# Side-chain swaps in a nanobody against YafQ

The target is the bacterial mRNA interferase YafQ.

Target sequence: MKYQLKITRSFKIDYKKLNKQETQDTDEIIKKLLDDSPLEEKNHDHELTGNYSGYRECHVHPDLLLVYKKDSDECVLVMTCYRISSHTNIFDIKKSQKK

Starting nanobody, numbered sequentially along the chain: EVQLVESGGGLVQPGGSLRLSCAASGFDFAYYNMYWVRQAPGKGLEWVATIKFITGQRYYVDSVKGRFTISRDNAKKSLYLQMNSLRAEDTAVYYCARLKDDDYPFEPTAEQIAYRGQGTLVTVSS

Modelled complex:
């Protein structure tokens, strides 16, 4: 695989809540991104703007979003997964400000 | 409490094989990346292998590639290292390890290791 996977604590919390099908579908998308393989058009892979500038998002399901970033760390290509959750859980200011 | 217990070490001739095991308890094993590290006599810790929990990606230090295989069994909460074509320079105490967190993109440093067991000695000698 072209990229090494890194995850955040928030991603891990999100990931553990997924059901079996969501987990399988998420893992498949992550593998494609790590290989730098194109996603299908239905996944709507795109750059985020505003407070999330520099991040990318794609849809594993219509309301199951993967927020990630590709960069390099000490000459190693790294993909960091930040969130895997619903649009509301990721972007709602009221929810994102909760502990 | 987090516990890691290594076993399977021993004396083996060059070219031989061993399989190390690590029994894990006290944490949600299936949701952590796991590592093998080793310490040769008079040396610091050396990273040997990594297995990631999400994709199952496996990484090895160059000196063991093609000879060692890391694997895990989440149902048994166990980590394994199959070591083939052993060489004298593989002689070390081998540790099963878990890091403080899962955000490491590269080989772990000694400071990043939060938990390891007492180790199992592998001696490769004629």
């Amino acid at each position: 695989m072209k990229y090494q996977l890194k995850i955040t604590r928030s991603f891990k919390i999100d990931y553990k809540k997924l059901n079996k099908q969501e987990t399988q579908d998420t893992d498949e998308i992550i593998k494609k991104l790590l290989d730098d393989s194109p996603l299908e058009e239905k996944n709507h892979d795109h750059e985020l703007t505003g407070n999330y500038s520099g991040y990318r998002e794609c849809h594993v399901h219509p309301d199951l979003l993967l927020v990630y970033k590709k960069d390099s760390d000490e000459c190693v290509l790294v993909m960091t997964c930040y969130r895997i959750s619903s649009h509301t859980n990721i972007f709602d200011i009221k929810k994102s400000q909760k502990k | 409490e987090v516990q890691l217990v290594e076993s399977g070490g021993g004396l083996v001739q060059p070219g031989g094989s061993l399989r190390l095991s690590c029994a894990a308890s006290g944490f949600d094993f299936a949701y952590y990346n796991m590592y093998w590290v080793r310490q040769a006599p008079g040396k610091g810790l050396e990273w040997v292998a990594t297995i990631k929990f999400i994709t199952g990606q496996r990484y090895y230090v160059d000196s063991v590639k093609g000879r060692f295989t890391i694997s895990r069994d989440n149902a048994k909460k166990s980590l394994y290292l199959q070591m083939n074509s052993l060489r004298a320079e593989d002689t070390a105490v081998y540790y099963c390890a878990r890091l403080k967190d899962d955000d490491y993109p590269f080989e772990p440093t000694a400071e990043q290791i939060a938990y390891r067991g007492q180790g199992t000695l592998v001696t490769v000698s004629s």

Every structure and every effect on binding described here is a computational prediction, and none has been measured.

## D28E

Predicted binding after D28E is about the same, so the starting design stays. The binder's Asp28, in CDR1, forms a salt bridge with the target's Lys16, and glutamate does so too. The flexible lysine can presumably meet a carboxylate at either reach.

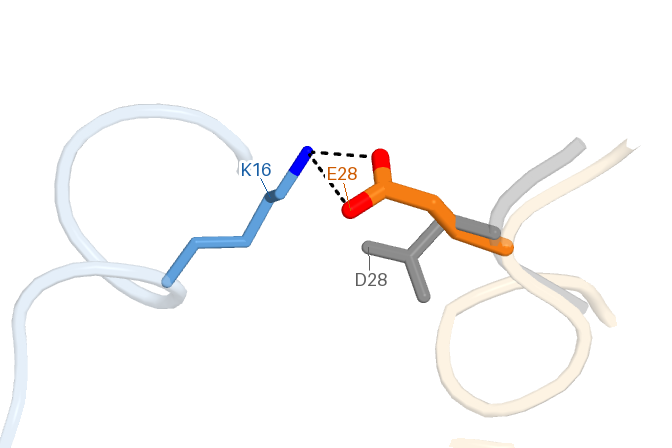
D28E beside target Lys16, with the old side chain in gray, the new one in orange and the target residue in blue. Only one of the repeated predictions is pictured each time, with dashes for its possible hydrogen bonds; a bond that most other predictions lack is treated as absent in the text.

## T55A

Modelled binding by the T55A variant surpasses that of the starting design. In CDR2, Thr55 rests against the target's helical Lys31, whereas alanine also meets Asp27 and Ile30. Nearby, the binder's Phe53 picks up target Lys12, and its Gln57 reaches target Leu34. A smaller residue touching more of the target suggests that threonine's branch holds the loop off the helix. Ala55 is carried forward.

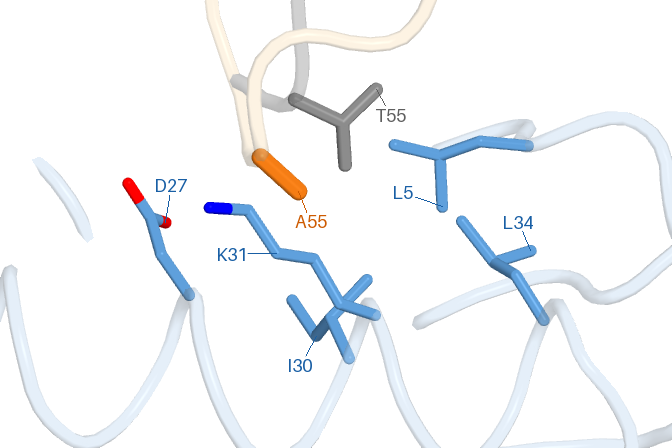
T55A with target Leu5, Asp27, Ile30, Lys31 and Leu34.

## F106Y

According to the prediction, F106Y makes the binder no better or worse at holding the target. Either ring at this CDR3 position lies against the target's Gln4, and the added hydroxyl finds no evident partner. The binder's Lys52 gains some packing with target Leu5, to no clear benefit, so Phe106 stays.

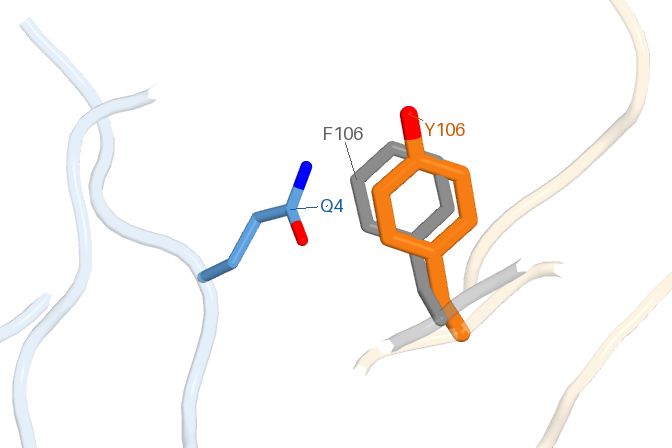
F106Y next to target Gln4.

## K52D

If the binder takes on K52D, its engagement with the target is expected to suffer. Lys52 in CDR2 donates a hydrogen bond to the backbone of the target's Leu5, a strand residue that aspartate only grazes. Aspartate is shorter and cannot donate that bond, which probably explains the loss. The binder's Ala55 also leaves target Asp27 and Ile30, although its neighbour Ile54 picks up the latter. Lys52 is kept.

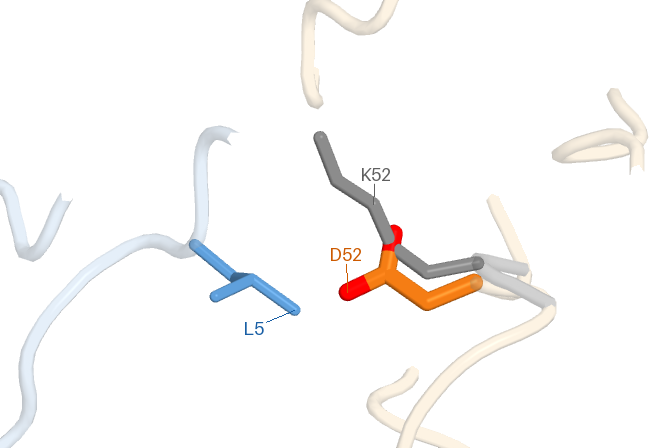
K52D beside target Leu5.

## I54V and Q57E

Predicted binding after I54V and Q57E together is stronger, and this CDR2 pair joins the best design so far. Valine, a carbon smaller than isoleucine, occupies the same hydrophobic patch of target Leu5, Ile7, Phe11 and Tyr15. Glu57 keeps glutamine's contact with target Leu34 and adds Met1, which the binder's Tyr59 now touches as well. The loop may be seated more snugly, but neither swap is tested alone, so the credit cannot be divided.

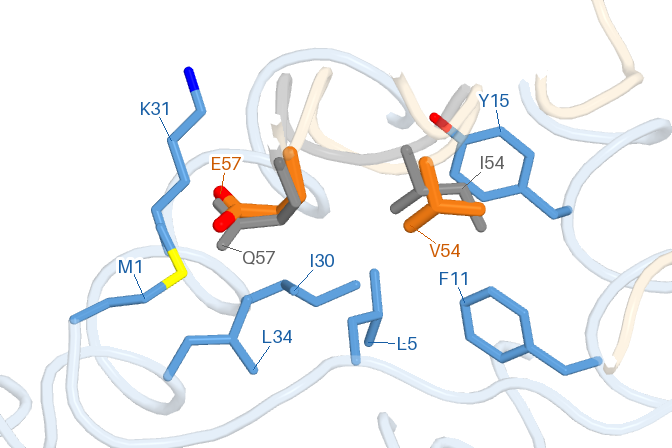
I54V and Q57E among target Met1, Leu5, Phe11, Tyr15, Ile30, Lys31 and Leu34.

## T109S

Computed binding by the T109S variant resembles that of the best design so far. Neither threonine nor serine at this CDR3 position makes lasting contact with the target, so the missing methyl group has little to disturb. Thr109 stays.

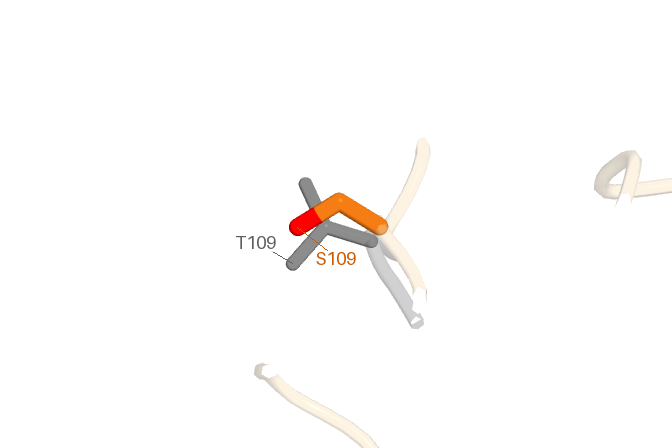
T109S, with no target residue near enough to draw.

## A55P

According to the prediction, A55P makes the binder far worse at holding the target. In the best design so far, Ala55 sits against target Asp27 and Lys31, and its backbone hydrogen-bonds to that aspartate. The proline variant cannot be placed reliably, so there are no new contacts to read. Proline lacks an amide hydrogen and restricts the backbone, and either could spoil this close approach. Ala55 remains.

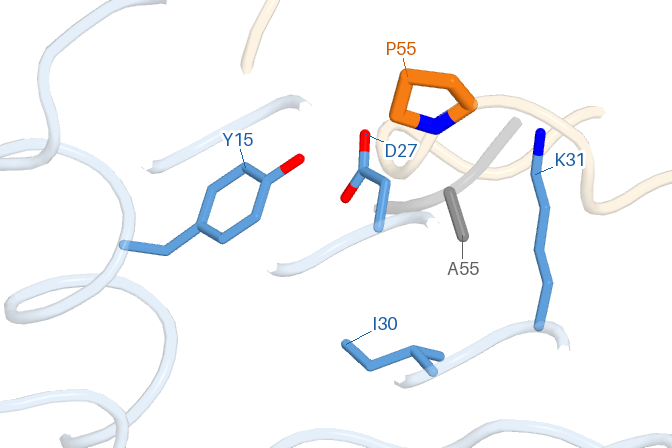
A55P laid onto the earlier design's pose, with target Tyr15, Asp27, Ile30 and Lys31.

## A55V

If the binder takes on A55V, its engagement is predicted to be impaired. Valine keeps alanine's contacts with target Asp27 and Lys31 and adds Ile30, but the backbone hydrogen bond disappears. The binder's Val54 also loses target Ile7 and Phe11, and its Glu57 loses Leu34. The branched side chain seems to prop CDR2 away from the surface at its neighbours' expense, and the swap is dropped.

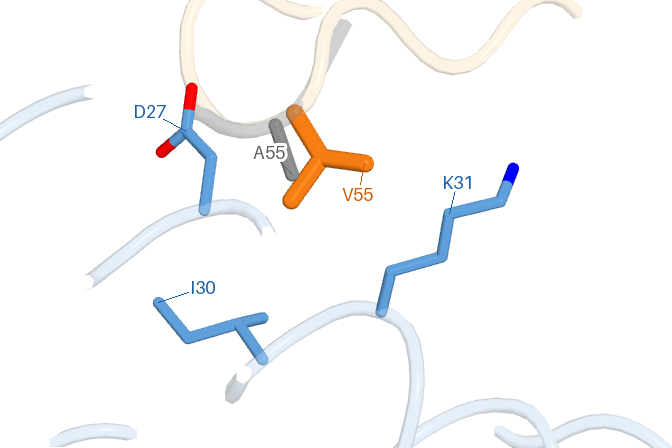
A55V against target Asp27, Ile30 and Lys31.

## Y31W and F106Y

Predicted binding after Y31W and F106Y is much weaker, and neither is kept. Tyr31 in CDR1 lies against the target's helical Tyr15 and Lys16, with a backbone hydrogen bond to Lys12, while the binder's Phe106 touches target Gln4. The variant yields no trustworthy arrangement of the complex. Since F106Y alone is neutral in an earlier background, suspicion falls on the bulky tryptophan, though Y31W is not tested by itself.

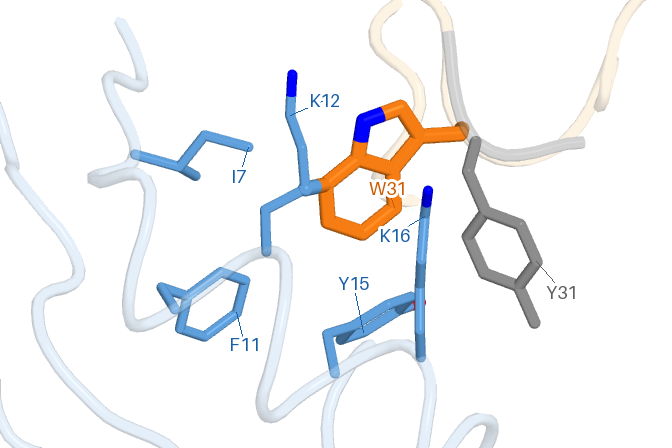
Y31W with target Ile7, Phe11, Lys12, Tyr15 and Lys16.

## D102S

Modelled binding by the D102S variant trails far behind that of the best design so far. Asp102 in CDR3 lies against the target's Lys12 and forms a salt bridge with it. Serine, uncharged and shorter, holds no consistent contact, and the nanobody docks differently. The charge pair likely helps set the binder's orientation, and Asp102 is retained.

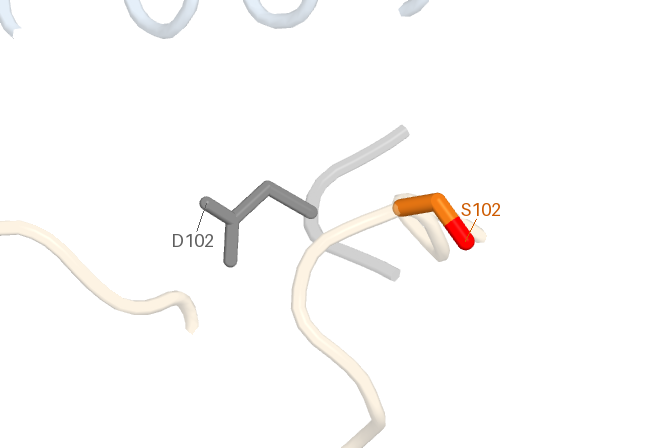
D102S, with the old binder laid onto the new pose and no target residue near enough to draw.

## E57R

According to the prediction, E57R leaves the binder much less able to hold the target. Glu57 touches target Met1 and Leu34. Arginine turns up elsewhere, in a different binding pose, against target Tyr15 and Lys16 and hydrogen-bonded to the backbone of Tyr15 and Leu18. A long, positive side chain may fit poorly in the original spot on this lysine-rich target, and its new bonds evidently do not compensate. Glu57 stays.

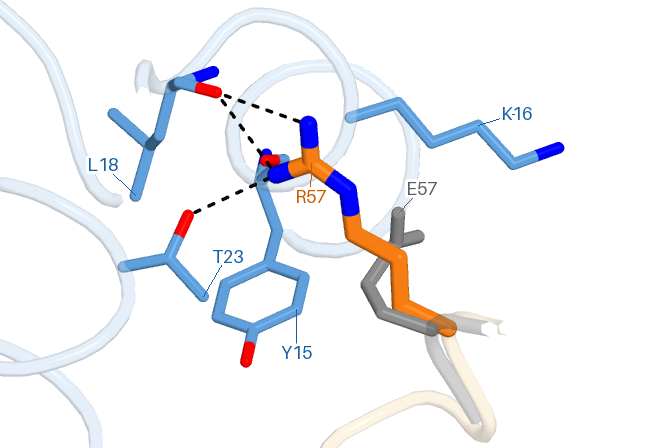
E57R with target Tyr15, Lys16, Leu18 and Thr23, the old binder laid onto the new pose.

## Y59F

If the binder takes on Y59F, its engagement is expected to weaken. Tyr59 in CDR2 lies against target Met1 and Gln4 and hydrogen-bonds to the backbone of Leu5. Phenylalanine lacks only the hydroxyl, yet keeps no stable contact, which suggests that the bond holds the ring in place. A new hydrogen bond from the binder's Tyr104 to target Lys12 does not make up the difference, so Tyr59 is kept.

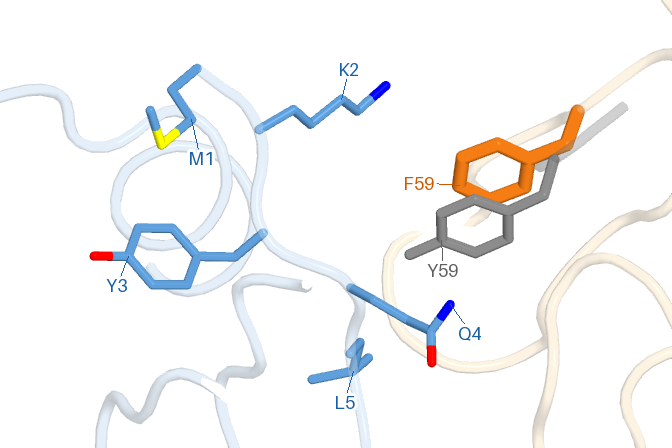
Y59F beside target Met1, Lys2, Tyr3, Gln4 and Leu5.

## A55T

Predicted binding after A55T is far weaker, so alanine stays. The restored threonine touches target Ile30 and Lys31 but gives up alanine's packing and backbone hydrogen bond with Asp27. The pose shifts, separating the binder's Val54, Glu57 and Tyr59 from target Ile7, Leu34 and Met1, respectively. As with valine, a branch close to the backbone appears to displace the whole loop.

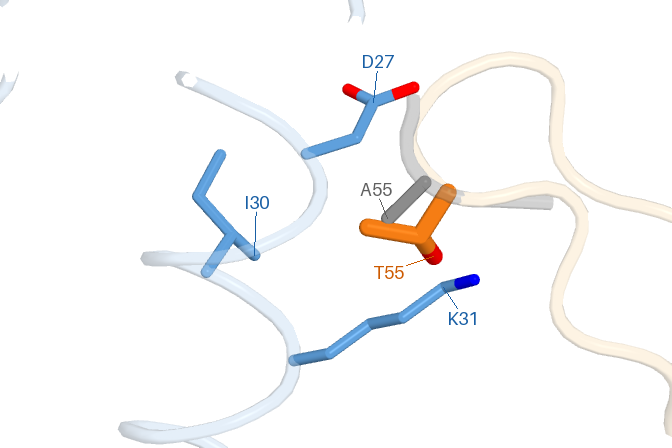
A55T against target Asp27, Ile30 and Lys31.

## V54W

Computed binding by the V54W variant falls far short of that of the best design so far. Val54 nestles among target Leu5, Ile7, Phe11 and Tyr15, whereas with tryptophan no dependable pose emerges. This patch between strand and helix accepts isoleucine and valine, so the indole is probably just too large. Val54 remains.

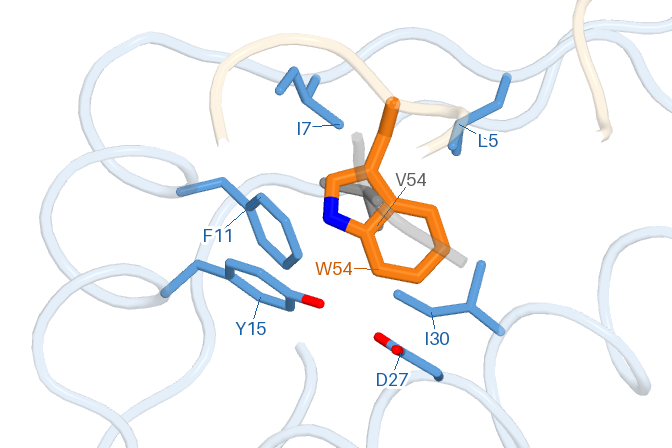
V54W among target Leu5, Ile7, Phe11, Tyr15, Asp27 and Ile30.

## Y31I

According to the prediction, Y31I makes the binder worse at holding the target. Isoleucine keeps the backbone hydrogen bond to target Lys12 and touches Lys12 and Lys16, but loses tyrosine's contact with Tyr15. The salt bridge from binder Asp28 to target Lys16 also goes, as does the contact of binder Tyr59 with target Met1. A flat phenol ring seems to cover this helix face better than a short, branched chain, and Tyr31 is kept.

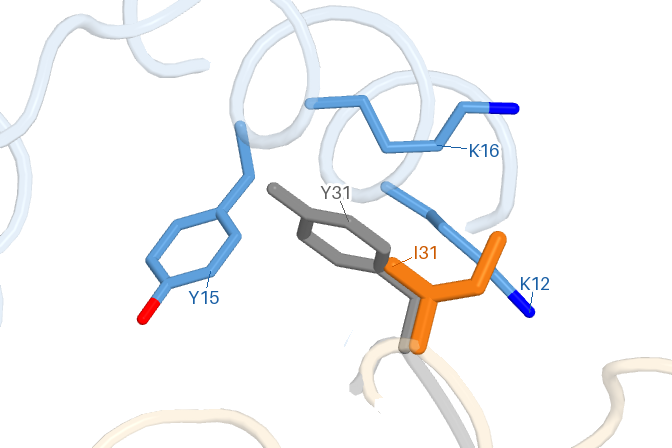
Y31I with target Lys12, Tyr15 and Lys16.

## F106P

If the binder takes on F106P, its engagement is predicted to be enhanced, and the swap is adopted. Proline touches the target's Gln4 just as phenylalanine does, so the contacts do not explain the gain. One possibility is that it stiffens CDR3 in a suitable shape, which neither aromatic residue would do.

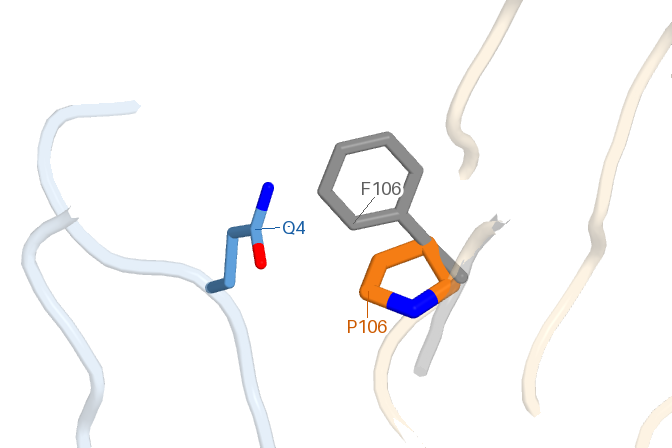
F106P next to target Gln4.

## T55A, I54V, Q57E and F106P together

The best design overall carries these four swaps. Its predicted binding is far better than that of the start, and its interface is modelled with confidence.

Final sequence: EVQLVESGGGLVQPGGSLRLSCAASGFDFAYYNMYWVRQAPGKGLEWVATIKFVAGERYYVDSVKGRFTISRDNAKKSLYLQMNSLRAEDTAVYYCARLKDDDYPPEPTAEQIAYRGQGTLVTVSS

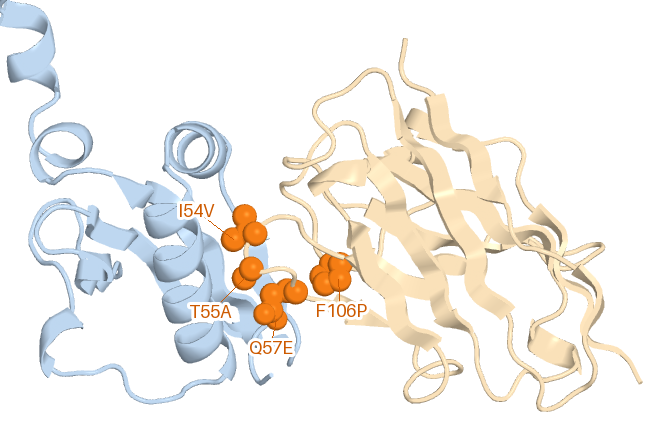
The whole final complex, with the target in pale blue, the binder in pale orange and the side chains that differ from the start as orange spheres.

## What YafQ wants from a binder

The predictions favor a closely seated CDR2 at the centre of the interface. That means a modest aliphatic residue such as Val54 in the target's Leu5, Ile7, Phe11 and Tyr15 patch, with the binder's Phe53 alongside, and a small Ala55 whose backbone can reach target Asp27. The binder's Lys52 and Tyr59 supply hydrogen bonds to the backbone of target Leu5, while its Glu57 suits the edge by target Met1 and Leu34.

Along the target helix bearing Lys12, Tyr15 and Lys16, the predictions favor Tyr31 on the binder and acids facing the lysines: aspartate at 102, and either aspartate or glutamate at 28. In CDR3, proline is preferred at 106, while 109 takes threonine or serine equally well.

They disfavor branching or proline at binder position 55, tryptophan at 54 and probably at 31, isoleucine at 31, and arginine at 57. They also argue against removing the hydrogen-bond donors at 52 and 59 or the negative charge at 102.